# Designing a minibinder for a Streptomyces 3-hydroxybutyryl-CoA dehydrogenase

The surface our binder covers on this Streptomyces 3-hydroxybutyryl-CoA dehydrogenase is a largely hydrophobic patch, where a helix lies beside β-strands, with charged residues around the rim. The binder, 74 residues long, meets it with a helix, strands and a loop of its own.

Here is the target: MSRDIRRVGVVGGGQMGAGIAEVCARAGLDTVVCEVDAVAARDRVAASLDRAVERGKLTRAAARDALDRMVFSGSLEDLADRQLVVEAVVENADAKTEIFTALDKIVEAPDAVLASNTSSLPVELSAPTPWDR

And here is the starting binder: QLREDRTPINLAFSLGIRLLLEVWDGDRRVFAETAGSFAEMRRRIRSLDPFVRRAAELMLEAAEEYVEAERRRR

In silico complex, binder last:
């Protein structure tokens, strides 16, 4: 592989955003979560990791290592050096557009992947649609 | 505007996220269809550049775990 993903950012620490961040951290990736209520986002991830340990899906050491790879921040500027940034905010087209525009300026690497959570059309009824602003 | 090579990953992730959100709204029949659609999405991302494909795989894994967690809350 000529490149590996190692540094990930997630915008939005709700259930989906926290879940994406947790998966990345458990995969060994350094993960920054941008969320206004950073404490609530961290607590949500910590509780999810605890449940995985209780269910035997994850060792306690691996759960601690995953959480240690995560940083919870209120600033999009902390995403400047990320190779992958996932936008997972609430479903509002204007808010998503503003965030994506900001990320395009903030994220320094020209080959970074910017991904979006969108649900504007029914999946089963839509032809493949290019991602849109 | 965004670069053209970002379109395939956003589309694949959008499809996964859409299915997950419909389950979150409590429709059990949509939840079952969502689980079936993840296999299709994994097939569609196989042709992506390896870097982009890894990103899509991470997002799909998160979506599948979220859907599974919702199923168990019942």
């Amino acid at each position: 592989m000529s490149r590996d993903i190692r540094r990930v950012g997630v915008v939005g620490g709700g259930q989906m955003g926290a879940g994406i961040a947790e998966v990345c951290a458990r995969a060994g990736l350094d993960t920054v979560v941008c969320e206004v209520d950073a404490v609530a986002a961290r607590d949500r991830v910590a509780a999810s990791l605890d449940r995985a340990v209780e269910r035997g899906k994850l060792t306690r050491a691996a759960a601690r290592d995953a959480l240690d790879r995560m940083v919870f921040s209120g600033s999009l500027e902390d995403l400047a050096d990320r190779q992958l940034v996932v936008e997972a905010v609430v479903e509002n087209a204007d808010a998503k557009t503003e965030i994506f525009t900001a990320l395009d300026k903030i994220v320094e690497a020209p080959d970074a992947v910017l991904a979006s959570n969108t649900s504007s059309l029914p999946v089963e009824l839509s032809a493949p649609t290019p991602w849109d602003r | 505007q965004l670069r053209e090579d970002r379109t395939p990953i956003n589309l694949a992730f959008s499809l996964g996220i859409r299915l997950l959100l419909e389950v979150w709204d409590g429709d059990r029949r949509v939840f079952a269809e969502t689980a079936g659609s993840f296999a299709e999405m994994r097939r569609r991302i196989r042709s992506l550049d390896p870097f982009v494909r890894r990103a899509a795989e991470l997002m799909l894994e998160a979506a599948e775990e979220y859907v599974e967690a919702e199923r168990r809350r019942r």

All the structures and binding outcomes here are computational estimates, and none has been measured. Each trial makes a swap or two in the best design so far, which we call the template.

## 1. L20→R

Any predicted binding penalty from L20→R? None; it's a bonus, and the variant becomes our template. The leucine, on the binder's second strand, rests against target M16, whereas arginine finds no lasting partner. The binder repositions, but the local contacts don't explain the gain.

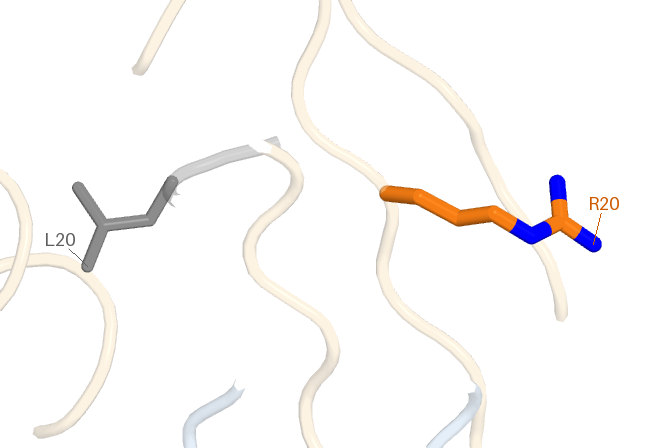
L20→R, with the old binder laid onto the new pose, the old side chain gray and the new one orange; target residues, blue in close-ups, are too distant to draw here. These views use one predicted model apiece and draw its polar contacts as dashes; some don't hold up in repeat predictions, and the text doesn't count them.

## 2. F51→M

Does F51→M hurt or help predicted binding? Neither, so the template stays. On the binder's second helix, phenylalanine spreads across target R3, D4, I5, Q83 and V113. Methionine keeps R3, I5 and Q83, which is apparently enough.

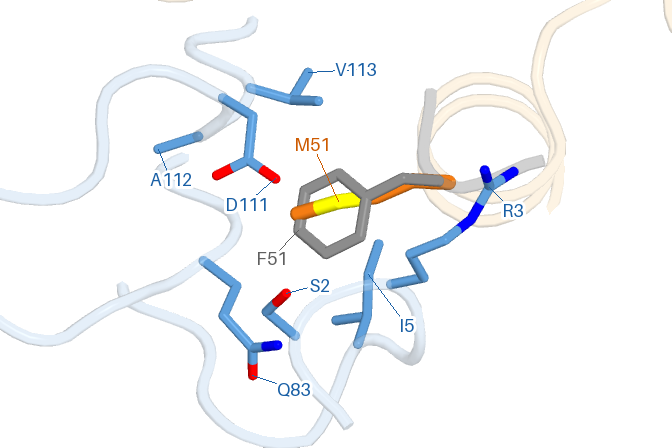
F51→M among target R3, I5, Q83 and V113.

## 3. F51→L

If the binder carried F51→L, would its predicted binding get stronger? No, it would weaken, and we keep phenylalanine. Leucine holds target R3, I5 and V113 but lets go of D4 and Q83. The binder also moves, parting its D5 from target P110 and its R6 from target D104 and V107. Perhaps a short, branched side chain spans this patch less well than a ring or a flexible methionine.

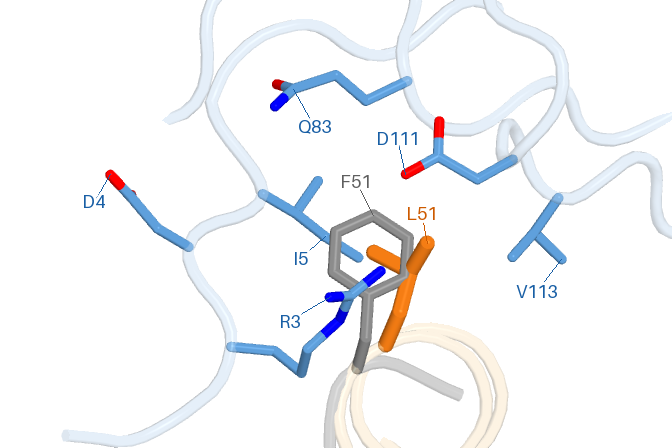
F51→L with target R3, D4, I5, Q83 and V113.

## 4. D5→E

Would we expect the D5→E variant to bind less well than the template? No, about as well, and it is set aside. This loop aspartate lies against target P110, which the longer glutamate only grazes. Binder M59 also slips off target N117, at no evident cost.

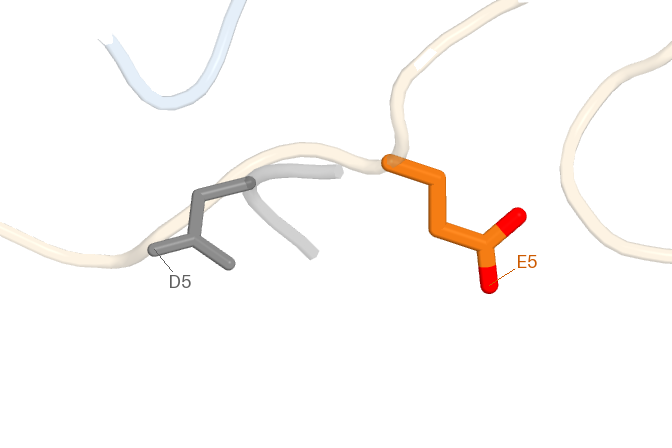
D5→E, with the old binder overlaid on the new pose and no target residue near enough to draw.

## 5. A62→S

Does A62→S bring a computed binding penalty? None, and no bonus either, so alanine stays. Both side chains reach from the binder's second helix to target I20 and V23. Serine adds a hydrogen bond to that isoleucine's backbone, which may only repay the cost of taking its hydroxyl out of water.

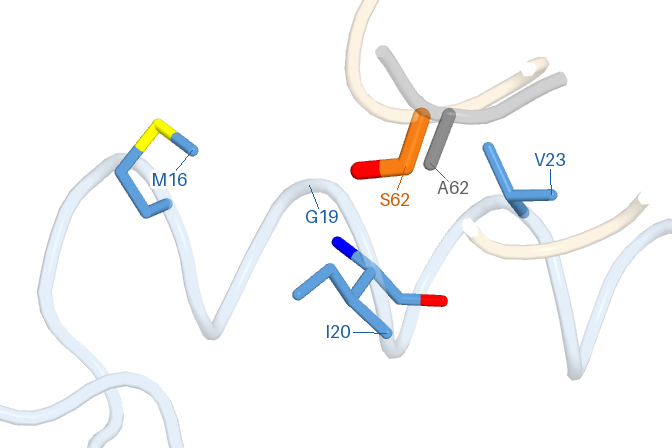
A62→S facing target M16, G19, I20 and V23.

## 6. R54→M

Would you say R54→M hurts or helps modelled binding? It hurts, and the swap is dropped. This helix arginine leans on target I5. Methionine touches both I5 and L29, and in the altered pose binder R3 meets target D104. With contacts only added, the loss has no obvious explanation.

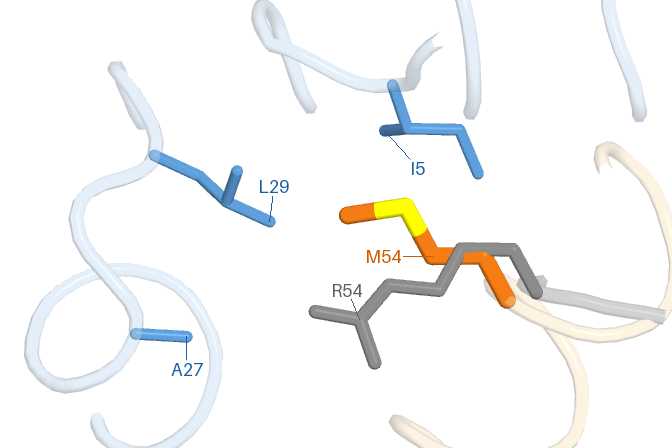
R54→M near target I5, A27 and L29.

## 7. F13→Q

With F13→Q, would binding be predicted to strengthen? No, it would weaken greatly, so phenylalanine remains. F13, on the binder's first strand, shares a backbone hydrogen bond with target S119. Glutamine has no stable contact, and binder D5 leaves target P110. Since glutamine offers the same backbone groups, the ring probably helps hold the strand in place.

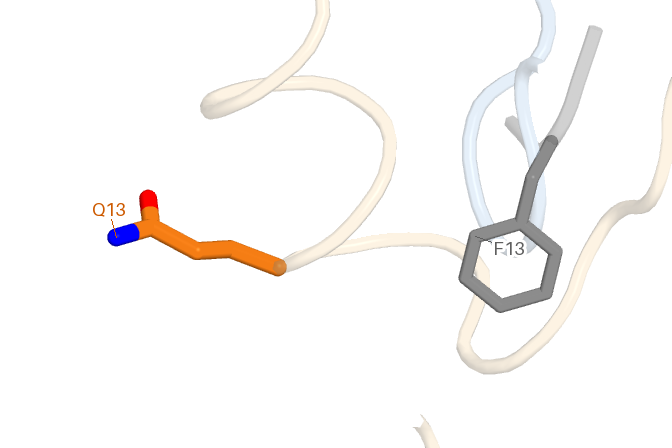
F13→Q, with the old binder superimposed on the new pose and no target residue within drawing range.

## 8. M59→Q

Is the M59→Q variant predicted to bind less well than the template? No, better, and we carry it forward. The helix methionine sits against target V86, A115 and N117; glutamine instead hydrogen-bonds to N117. As the binder resettles, its L11, F13 and L15 pair backbone to backbone with target L114, S116 and T118, respectively. That pairing plausibly outweighs what the loop gives up: D5's contact with target P110, and R6's bonds to target D104 and V107.

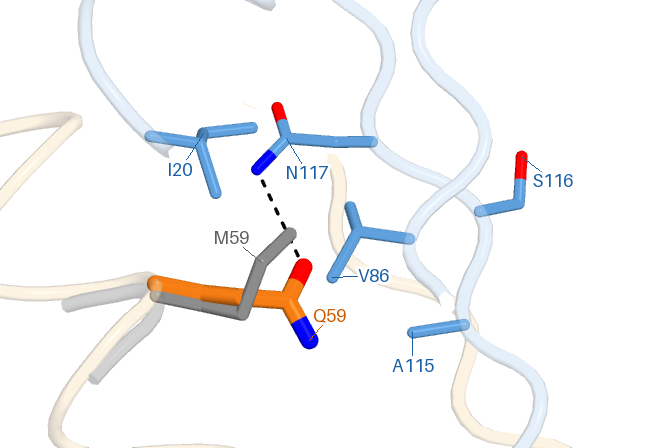
M59→Q beside target V86, A115, S116 and N117.

## 9. R54→V

Any penalty in modelled binding from R54→V? Yes, a large one, and arginine stays. Valine still touches target I5, but the binder shifts and its new strand pairing comes undone, even as its R6 regains target D104 and V107. Both replacements at this helix position fare worse, suggesting that arginine's charge or reach matters.

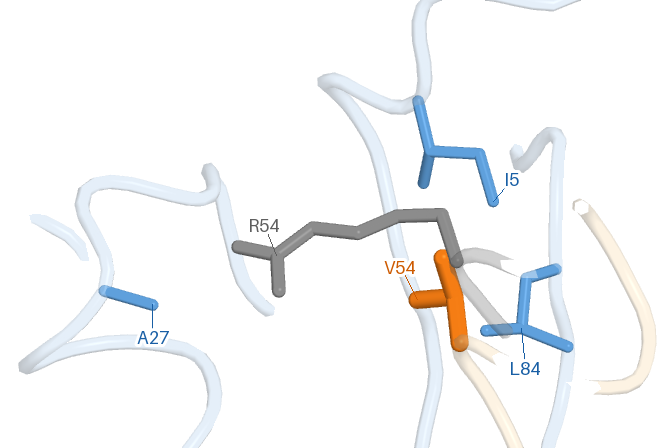
R54→V with target I5, A27 and L84.

## 10. V52→L

Does V52→L hurt or help computed binding? It helps, and joins the template. From the binder's second helix, valine hardly reaches target V113, while the longer leucine settles against it. The gain may come from that contact, or from leucine being more at home in a helix.

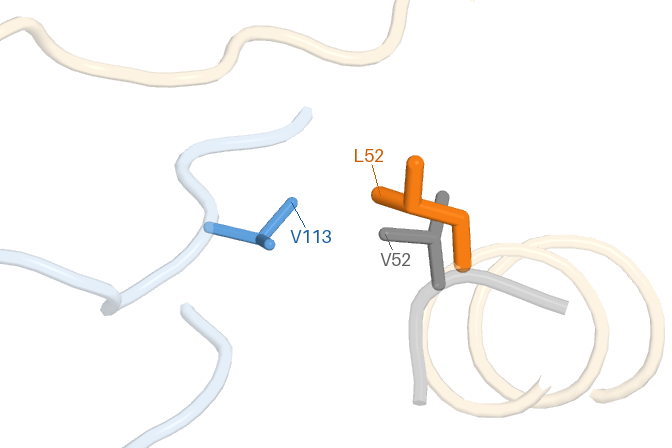
V52→L opposite target V113.

## 11. L2→V and A12→G

If the binder carried L2→V and A12→G, would predicted binding get stronger? No, far weaker, and neither is kept. In the loop, L2 has no settled contact and valine just brushes target D104. On the first strand, alanine and glycine alike only skim target S116. Glycine could loosen the strand, and the pose does change, but these faint contacts explain little and we cannot separate the swaps.

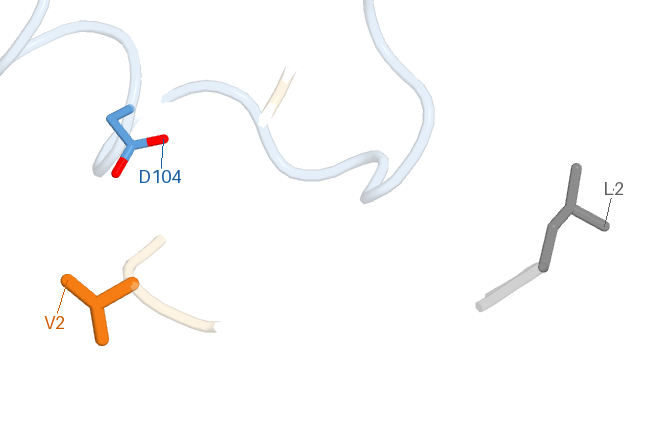
L2→V near target D104, with the old binder laid onto the new pose.

## 12. A62→I

Would the A62→I variant be expected to bind less well than the template? Yes, so we leave it behind. Isoleucine keeps target I20 and V23 and adds G19, and the binder's first strand gains contacts too. However, binder F51 loses target D4 and Q83, and binder L52 loses target V113. Given that small serine is tolerated, extra bulk may lever the helix out of its seat.

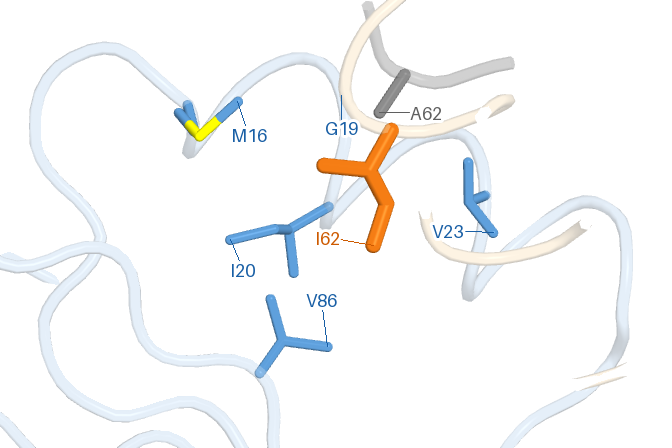
A62→I against target G19, I20 and V23.

## 13. P8→L and E65→R

Any predicted penalty from P8→L together with E65→R? None; it's a bonus, and both enter the template. On the first strand, proline scarcely meets target D104, whereas leucine finds a hydrophobic partner in target F100. On the helix, glutamate's salt bridge to target R26 gives way to an arginine lying on target V23, close to R26's like charge.

Binder L2 now reaches target F100 and D104, and binder R3 hydrogen-bonds to that aspartate. The strand pairing slides as well, with binder L11 and F13 leaving target L114 and S116 for partners farther along. Neither swap can take the credit alone.

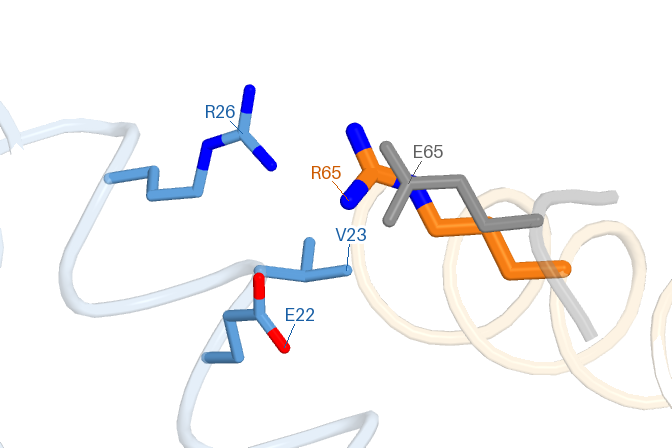
E65→R beside target E22, V23 and R26.

## 14. L52→R

Would you say L52→R hurts or helps predicted binding? Neither, and leucine stays. Arginine gives up target V113 without finding another partner, so that contact looks dispensable in this template. Leucine and arginine both suit a helix better than valine, which may be the sounder reading of trial 10.

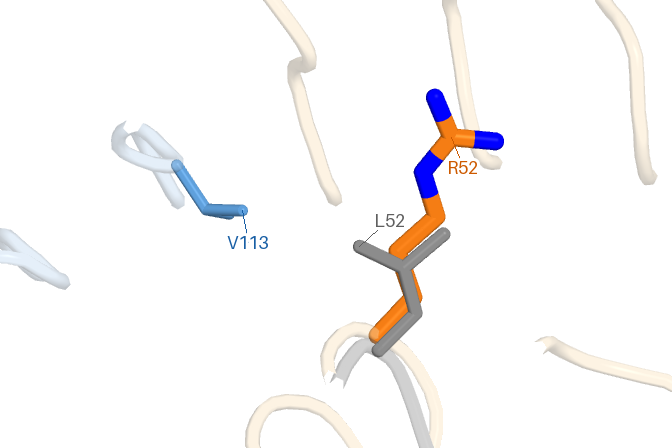
L52→R with target V113.

## 15. D5→Q and L8→V

If the binder carried D5→Q and L8→V, would modelled binding strengthen? No, it would stay about the same, and the template stands. The loop loses only a glancing touch on target P110. On the strand, valine keeps target F100 and adds L114, so a smaller hydrophobic residue seems to serve, at least in this combination.

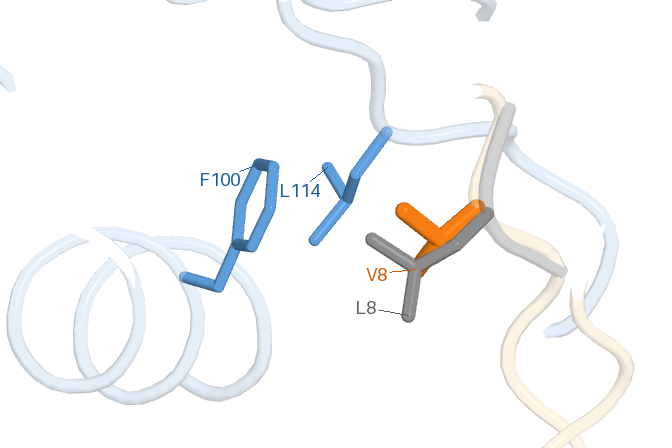
L8→V near target F100 and L114.

## 16. F13→P

Is the F13→P variant computed to bind less well than the template? Yes, far less well, and it is discarded. F13 now nestles against target M16, T118 and S119, with backbone hydrogen bonds to T118 and S120. Proline makes only faint contact there, and binder E70 loses its bond to target Q15, though binder I9 gains target A115. Proline lacks both the aromatic ring and a backbone NH, and probably suffers on each account.

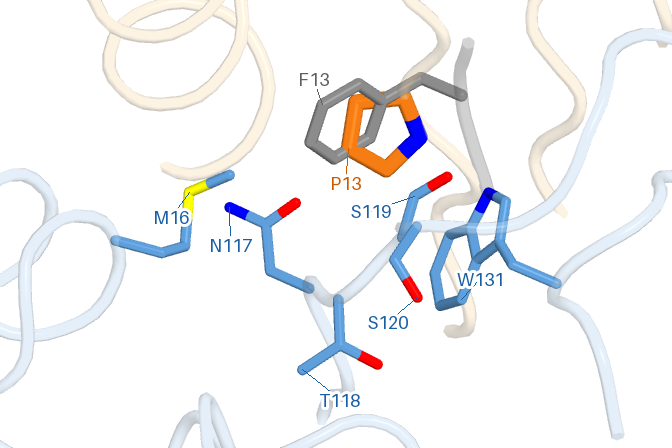
F13→P among target M16, N117, T118, S119 and S120.

## 17. E61→T

Does E61→T carry a predicted binding penalty? None, and no bonus either, so glutamate remains. Either residue rests on target V23 from the binder's helix, suggesting that this contact has little need of a negative charge.

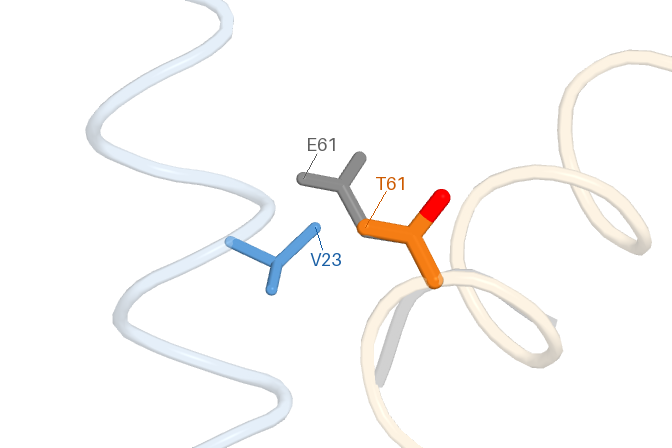
E61→T next to target V23.

## 18. Y66→R

Does Y66→R hurt or help modelled binding? It hurts, and we keep tyrosine. Its ring extends from the binder's helix over target Q15, M16 and S119. Arginine retains Q15 and M16 but misses S119, and binder E70 no longer hydrogen-bonds to target Q15. A broad ring likely suits this uncharged spot better than a flexible, charged chain.

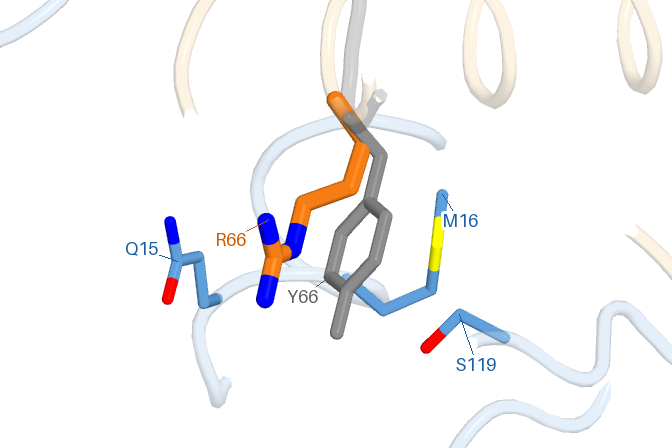
Y66→R with target Q15, M16 and S119.

## What does this target want from a binder?

The best design comes from trial 13. It carries P8→L, L20→R, V52→L, M59→Q and E65→R, and is predicted to bind far better than the start, with a confidently modelled interface.

Its sequence is: QLREDRTLINLAFSLGIRLRLEVWDGDRRVFAETAGSFAEMRRRIRSLDPFLRRAAELQLEAAERYVEAERRRR

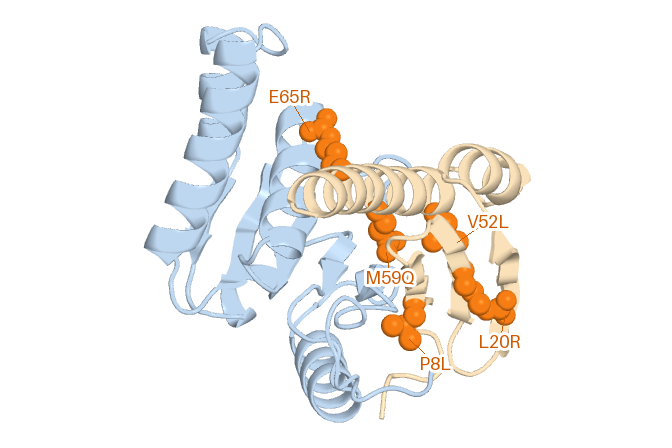
The whole final complex, with the target pale blue, the binder pale orange and the side chains that differ from the start as orange spheres.

The predictions favor a binder strand that pairs with the target's backbone, here through binder T7, I9, L11 and F13 along target L114 to S120. They favor phenylalanine at binder position 13, and accept leucine or valine at 8, against target F100. In the preceding loop, binder L2, R3 and R6 gather around target D104, with R6 supplying a salt bridge.

On the binder's helix, they favor phenylalanine or methionine at 51, arginine at 54, a small residue at 62 and tyrosine at 66. Glutamine at 59 supplies a polar partner for target N117, while binder A55 and L58, which no trial varies, cover hydrophobic target L84, C24 and L29. Binder positions 5 and 61 look more forgiving, and 52 takes leucine or arginine.

What the predictions disfavor most clearly is glutamine or proline at binder position 13, valine at 54, and L2→V combined with A12→G. Leucine at 51, methionine at 54, isoleucine at 62 and arginine at 66 also cost predicted binding, sometimes despite added contacts. So judge each swap by what happens across the whole interface, and above all to the strand pairing.